# An antibody Fv against a response regulator domain

## The starting design and how it sat

We began with an antibody Fv set against a response regulatory domain-containing protein from Bacteroidota. Every structure and every effect on binding that follows was inferred by computation, and none was observed in an experiment.

The target sequence: MLSPLRILVAEDEDTNYLYLSALLTRFNHSVFRAVNGKEAVDFIRETDDVDLVLMDIKMPVLNGYDALKLIKKLKPYLPVVAQTAYALSDDEQNIRAAGFDGYIAKPIMKNQLVNIIDSIHKH

The starting design: VH: QVQLKESGPGLVAPSQSLSITCTVSGFSLTDYLVHWVRQPPGKGLEWLGVIFGSGMKYYNSALMSRLSINRDNSKSQVFLKLNSLQTDDTAIYYCARSEEKKRRYFDYWGQGTLVTVSA VL: DIQMTQSPASLSASVGETVTITCRASENVRDSVAWYQHKQGKSPQLLVYNADNLAEGVPSRFSGSGSGTQFSLKINSLQPEDFGSYYCQHYFSQTLTFGGGTKLEIK

Residues are numbered sequentially along each chain, without an antibody numbering scheme.

Heavy CDR2 lay along the target helix carrying Glu39, Phe43 and Glu46. Heavy CDR3 brought lysine and arginines to the adjoining loop, with its acidic Asp48 and Asp49. The light chain covered the target's Pro4, Arg6 and Asp51 and the strand running through Ser30 and Phe32. A script chose the substitutions, and each candidate was built on the running best and compared with it.

## Light CDR3 and the target's strands

The first candidate was light F92L. The phenylalanine rested against the target's Pro4, Leu5, Arg6 and Ser30, and its backbone hydrogen-bonded to Ser30. The variant was predicted to associate far less readily than the running best. It could not be placed reliably on the target. Leucine is also hydrophobic, so the likely loss was the broad, flat ring that spanned this patch.

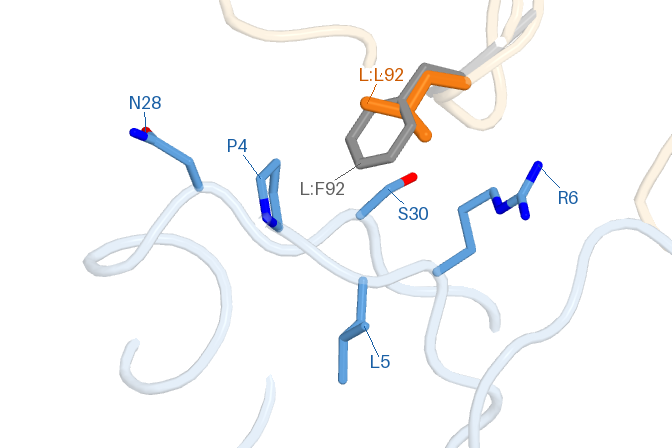
Light F92L, overlaid on the earlier pose near the target's Pro4, Leu5, Arg6 and Ser30, with the old side chain gray, the new one orange and target residues blue. Here and below, any dashes link polar atoms that lie close in one sampled model; the description keeps to bonds found in a majority of the models.

Next door came light S93A, where the serine only grazed the target's Ser30 and Phe32. This substitution was predicted to be about neutral for binding. Alanine grazed the same residues, suggesting that the hydroxyl had contributed little. The starting design remained the running best.

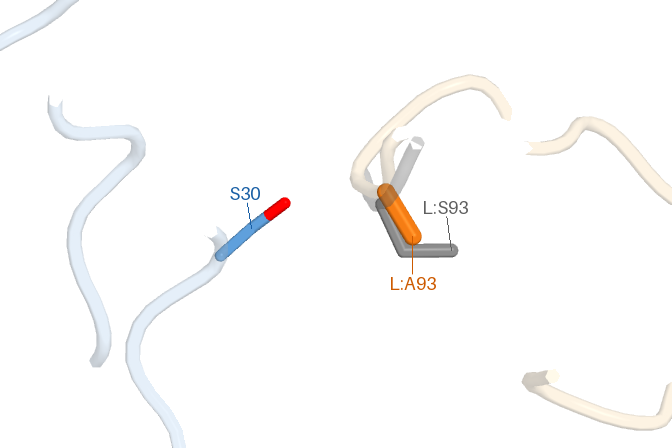
Light S93A beside the target's Ser30.

## Heavy CDR2 and the loops around it

Heavy Y58V replaced a tyrosine that leaned on the target's Phe32. With valine there, predicted binding was greatly reduced. No dependable arrangement emerged, plausibly because a short, branched side chain could not reach across and supply the contact between aromatic rings.

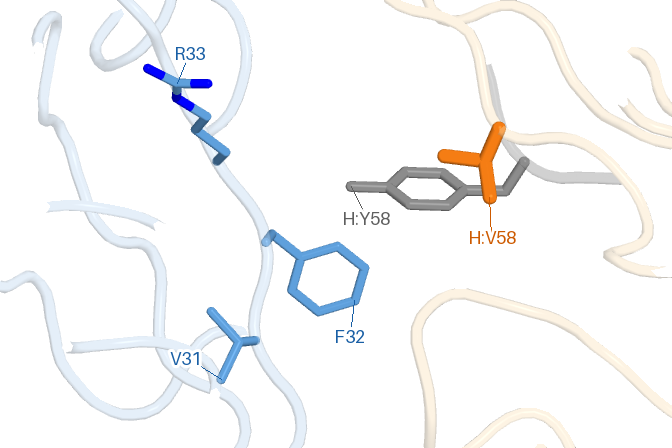
Heavy Y58V near the target's Val31, Phe32 and Arg33.

Heavy F52P changed the ring lying against the target's Phe43 and Thr47. Here, computed binding went down. Proline only brushed Glu46, and the salt bridge from heavy framework Arg71 to Glu46 disappeared. New contacts from heavy Lys101, heavy Lys102 and light Phe92 apparently did not make up for leaving Phe43 without its aromatic partner.

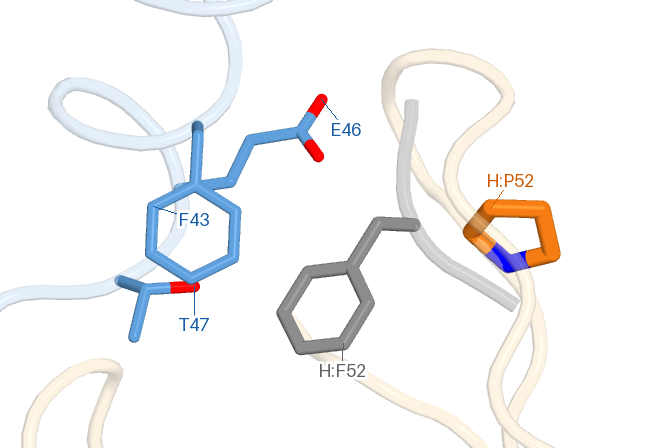
Heavy F52P with the target's Phe43, Glu46 and Thr47.

We then had a pair, heavy G53Y + heavy R104H. The glycine's backbone hydrogen-bonded to the target's Glu46, while the arginine touched Phe32 and held Asp49 through a salt bridge and a backbone hydrogen bond. For this pair, expected binding was much lower. The model found no trustworthy fit. Tyrosine may have crowded the turn, and histidine, shorter and mostly uncharged, would be a poor partner for aspartate. Either could have been responsible.

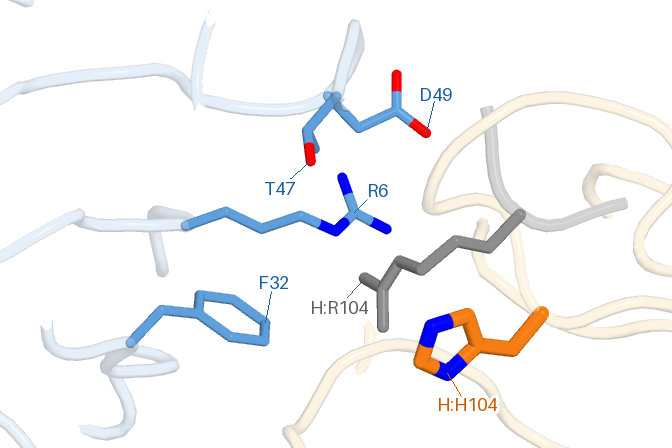
Heavy R104H near the target's Arg6, Phe32, Thr47 and Asp49.

Heavy F52A + light R30S reached into both chains. The phenylalanine met the target's Phe43 and Thr47. The arginine lay over Pro4, hydrogen-bonded to its backbone and formed a salt bridge with Asp51, though it also sat near the like-charged Arg6. This variant was modelled as associating far less readily. Its position on the target was uncertain. Both substitutions removed large contacting side chains, so we could not apportion the loss.

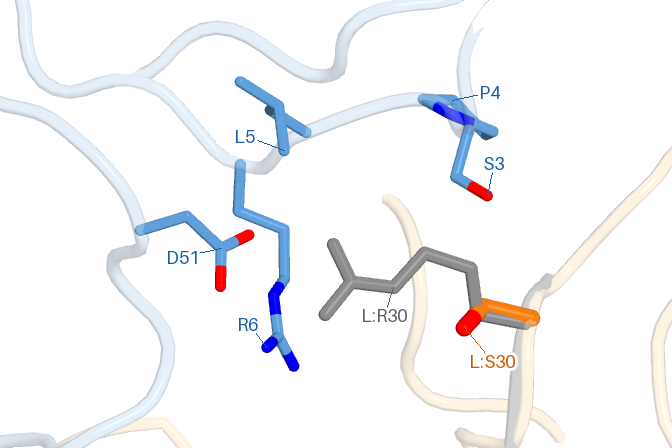
Light R30S, overlaid on the earlier pose near the target's Pro4, Arg6 and Asp51.

## The helix around the target's Glu46

Heavy L33Q, in CDR1, changed a leucine pressed against the target's Glu46. The substitution was predicted to be beneficial. Glutamine itself made only glancing contact with Glu46, but its neighbours shifted: heavy Ser54 hydrogen-bonded to Glu46, heavy Met56 reached Glu39 and heavy Tyr58 reached Phe43. The heavy Arg71 salt bridge was lost, as was a hydrogen bond from light Gln94 to the target's Val31 backbone. A polar amide probably suited the surroundings of a carboxylate better than leucine had. This became the running best.

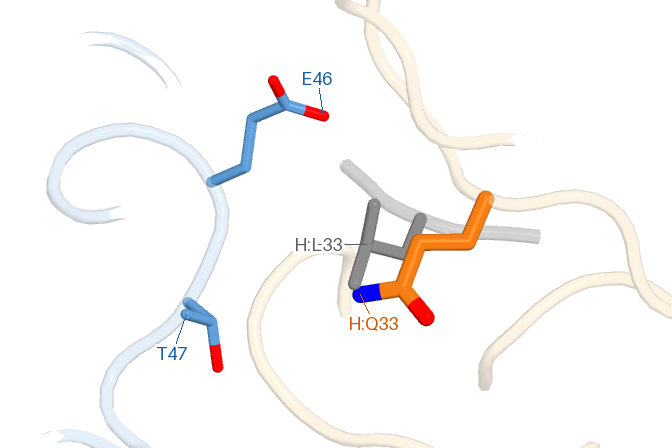
Heavy L33Q beside the target's Glu46 and Thr47.

On that background came heavy F52R + light Q94F. The phenylalanine now contacted the target's Phe43 and Glu46, and the glutamine sat against Phe32. With both applied, predicted binding was sharply reduced. No credible complex was obtained. Arginine might seem attractive near a glutamate, but it gave up the ring facing Phe43, while the added light-chain ring may have crowded Phe32.

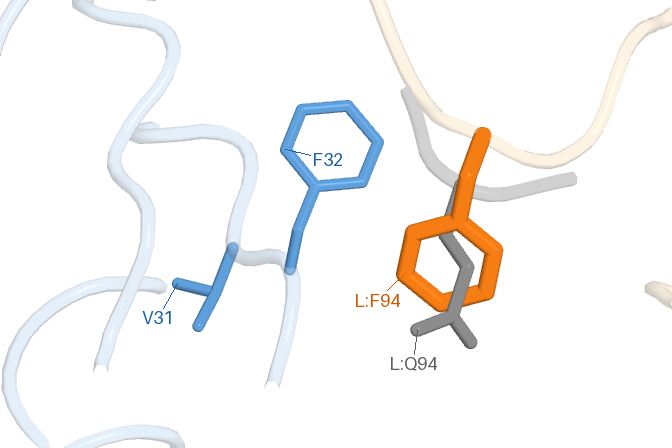
Light Q94F beside the target's Val31 and Phe32.

Heavy G53K + heavy M56Y altered the glycine whose backbone bonded to the target's Glu46 and the methionine lying across Glu39 and Phe43. Computed binding went down steeply. The candidate had no well-defined placement. Both substitutions added bulk close to the helix, which may have left too little room for CDR2.

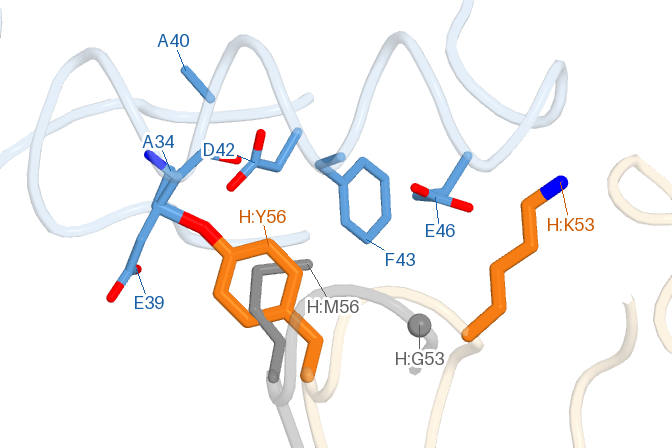
Heavy G53K + heavy M56Y along the target helix bearing Glu39, Asp42, Phe43 and Glu46.

Heavy M56L + light E27K changed that same methionine, along with a glutamate that just skimmed the target's Asn28. Expected binding was higher. Leucine kept the contacts with Glu39 and Phe43, and lysine still only skimmed Asn28, so the contacts did not explain the gain. A less flexible hydrophobic side chain or the charge reversal might have helped. Both substitutions were carried forward in the new running best.

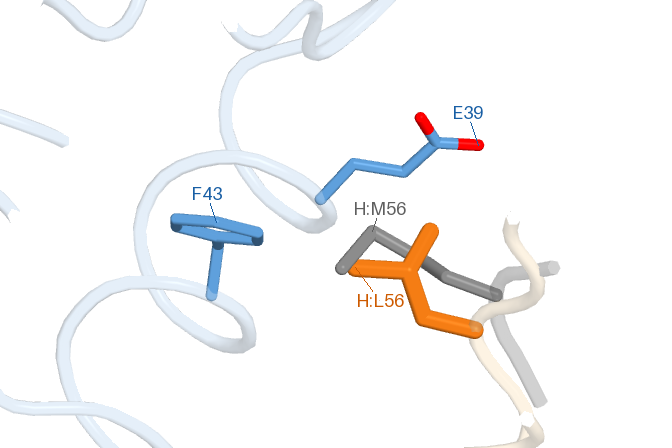
Heavy M56L against the target's Glu39 and Phe43.

## The light chain near the target's Arg6

Light D31N + light Y91D involved an aspartate with no consistent target contact and a tyrosine that lightly touched the target's Asp49. The variant was predicted to associate more readily than the running best. Asn31 stayed clear of the target, while the backbone of Asp91 hydrogen-bonded to the target's Arg6. Light Gln94 gained a hydrogen bond to the target's Arg33 backbone, and heavy Arg104 lost both its Phe32 contact and its Asp49 salt bridge.

An acidic residue may have eased the gathering of positive charge around Arg6, although the modelled bond used its backbone, and neither substitution was tested alone. The pair joined the running best.

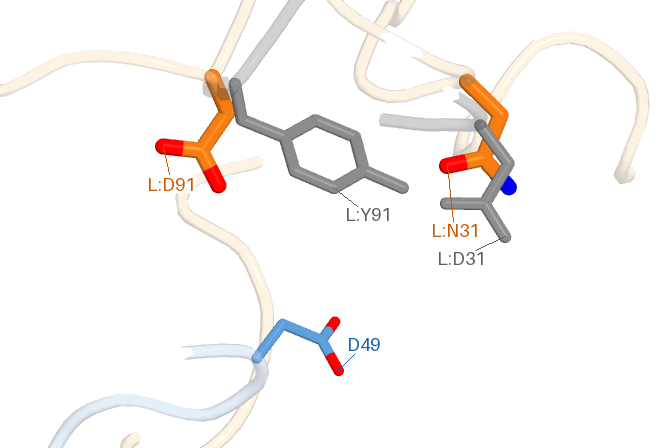
Light D31N + light Y91D, shown with the target's Asp49.

## Heavy CDR2 together with light CDR1

In heavy L56I + light R30N, the leucine covered the target's Glu39 and Phe43, and the arginine held Pro4 and Asp51. The combination was predicted to be strongly detrimental. Isoleucine kept leucine's contacts and added Asp42, but asparagine retained only a faint touch on Pro4, with no hydrogen bond or salt bridge. Heavy Lys101 gained contacts with the target's Glu46 and Asp48, while heavy Gln33 lost a hydrogen bond it had by then formed to the Glu46 backbone. Losing the arginine seemed the likelier cause, though isoleucine's branching could also have shifted the loop.

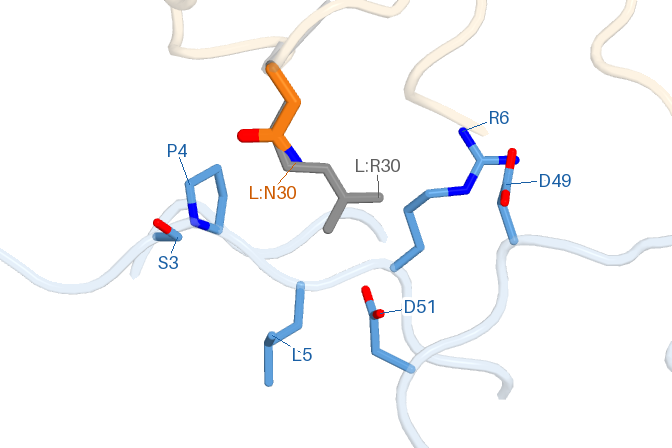
Light R30N near the target's Pro4, Arg6 and Asp51.

Heavy F52L + light K27S replaced the ring against the target's Phe43 and Glu46, and a lysine on the fringe of Thr25 and Asn28. With these in place, predicted binding was reduced. Leucine contacted Glu46 but no longer Phe43, and serine only grazed Asn28. The heavy Gln33 hydrogen bond was lost, and heavy Arg103 was no longer close to the target's Arg6. The result fitted a preference for phenylalanine at heavy 52, without excluding a role for the lysine.

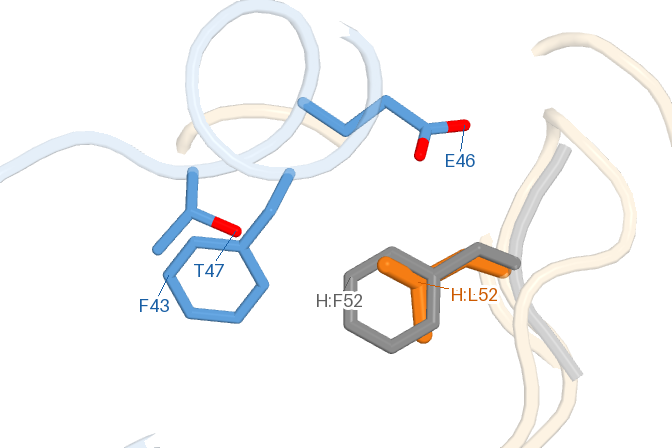
Heavy F52L with the target's Phe43, Glu46 and Thr47.

Heavy L56R + light K27E changed the leucine over the target's Glu39 and Phe43, and the same peripheral lysine near Thr25 and Asn28. Computed binding fell a long way. Arginine kept the Phe43 contact and formed a salt bridge with Glu46, while glutamate merely brushed Asn28. However, heavy Phe52 left Phe43, heavy Gln33 lost its hydrogen bond, and heavy Arg103 again lay away from Arg6. The new salt bridge may have come at the expense of the surrounding fit, and the charge reversal on the light chain may have added to the cost.

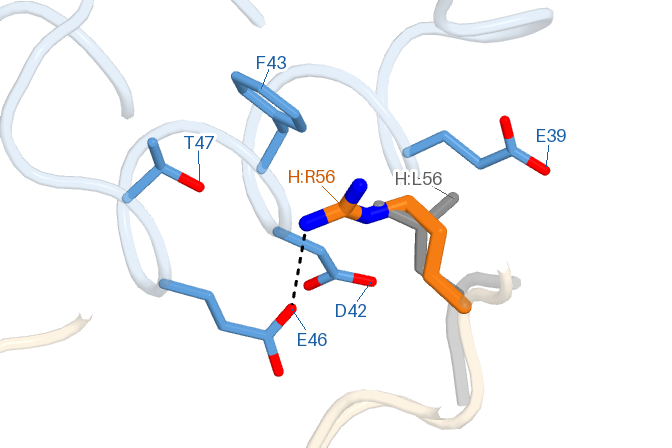
Heavy L56R beside the target's Glu39, Asp42, Phe43 and Glu46.

## The whole interface

The best design overall carried heavy L33Q + heavy M56L + light E27K + light D31N + light Y91D. It was predicted to bind far better than the starting design, and its interface was modelled with confidence.

Its sequence: VH: QVQLKESGPGLVAPSQSLSITCTVSGFSLTDYQVHWVRQPPGKGLEWLGVIFGSGLKYYNSALMSRLSINRDNSKSQVFLKLNSLQTDDTAIYYCARSEEKKRRYFDYWGQGTLVTVSA VL: DIQMTQSPASLSASVGETVTITCRASKNVRNSVAWYQHKQGKSPQLLVYNADNLAEGVPSRFSGSGSGTQFSLKINSLQPEDFGSYYCQHDFSQTLTFGGGTKLEIK

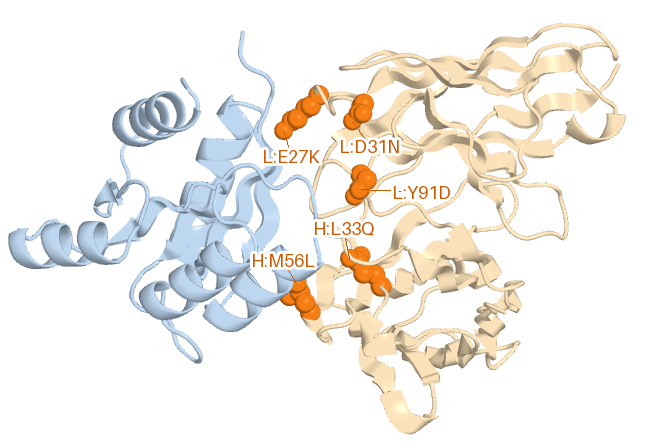
The final complex, with the target pale blue, the binder pale orange and the side chains that differ from the start as orange spheres.

So what did this target want? The predictions favored aromatic side chains at heavy 52 and 58, around the target's Phe43, and at light 92, over Pro4, Arg6 and Ser30. Each suffered when replaced alone by a smaller, non-aromatic residue. Around the target's Glu46, they favored neutral hydrogen-bonding partners, with glutamine at heavy 33 and the serine retained at heavy 54.

On the weaker evidence of paired substitutions, they favored glycine at heavy 53, leucine at heavy 56, an arginine at light 30 reaching the target's Asp51, and aspartate at light 91 near Arg6. Lysine at light 27 and asparagine at light 31 accompanied gains without a clear contact role, and light 93 accepted either serine or alanine.

The predictions argued against shrinking the aromatic residues, adding bulk to the heavy CDR2 turn, or introducing positive charge there simply because the target helix was acidic. A new salt bridge was no guarantee of better predicted binding, and the favored designs gave some up while keeping their hold on Phe43 and Glu46.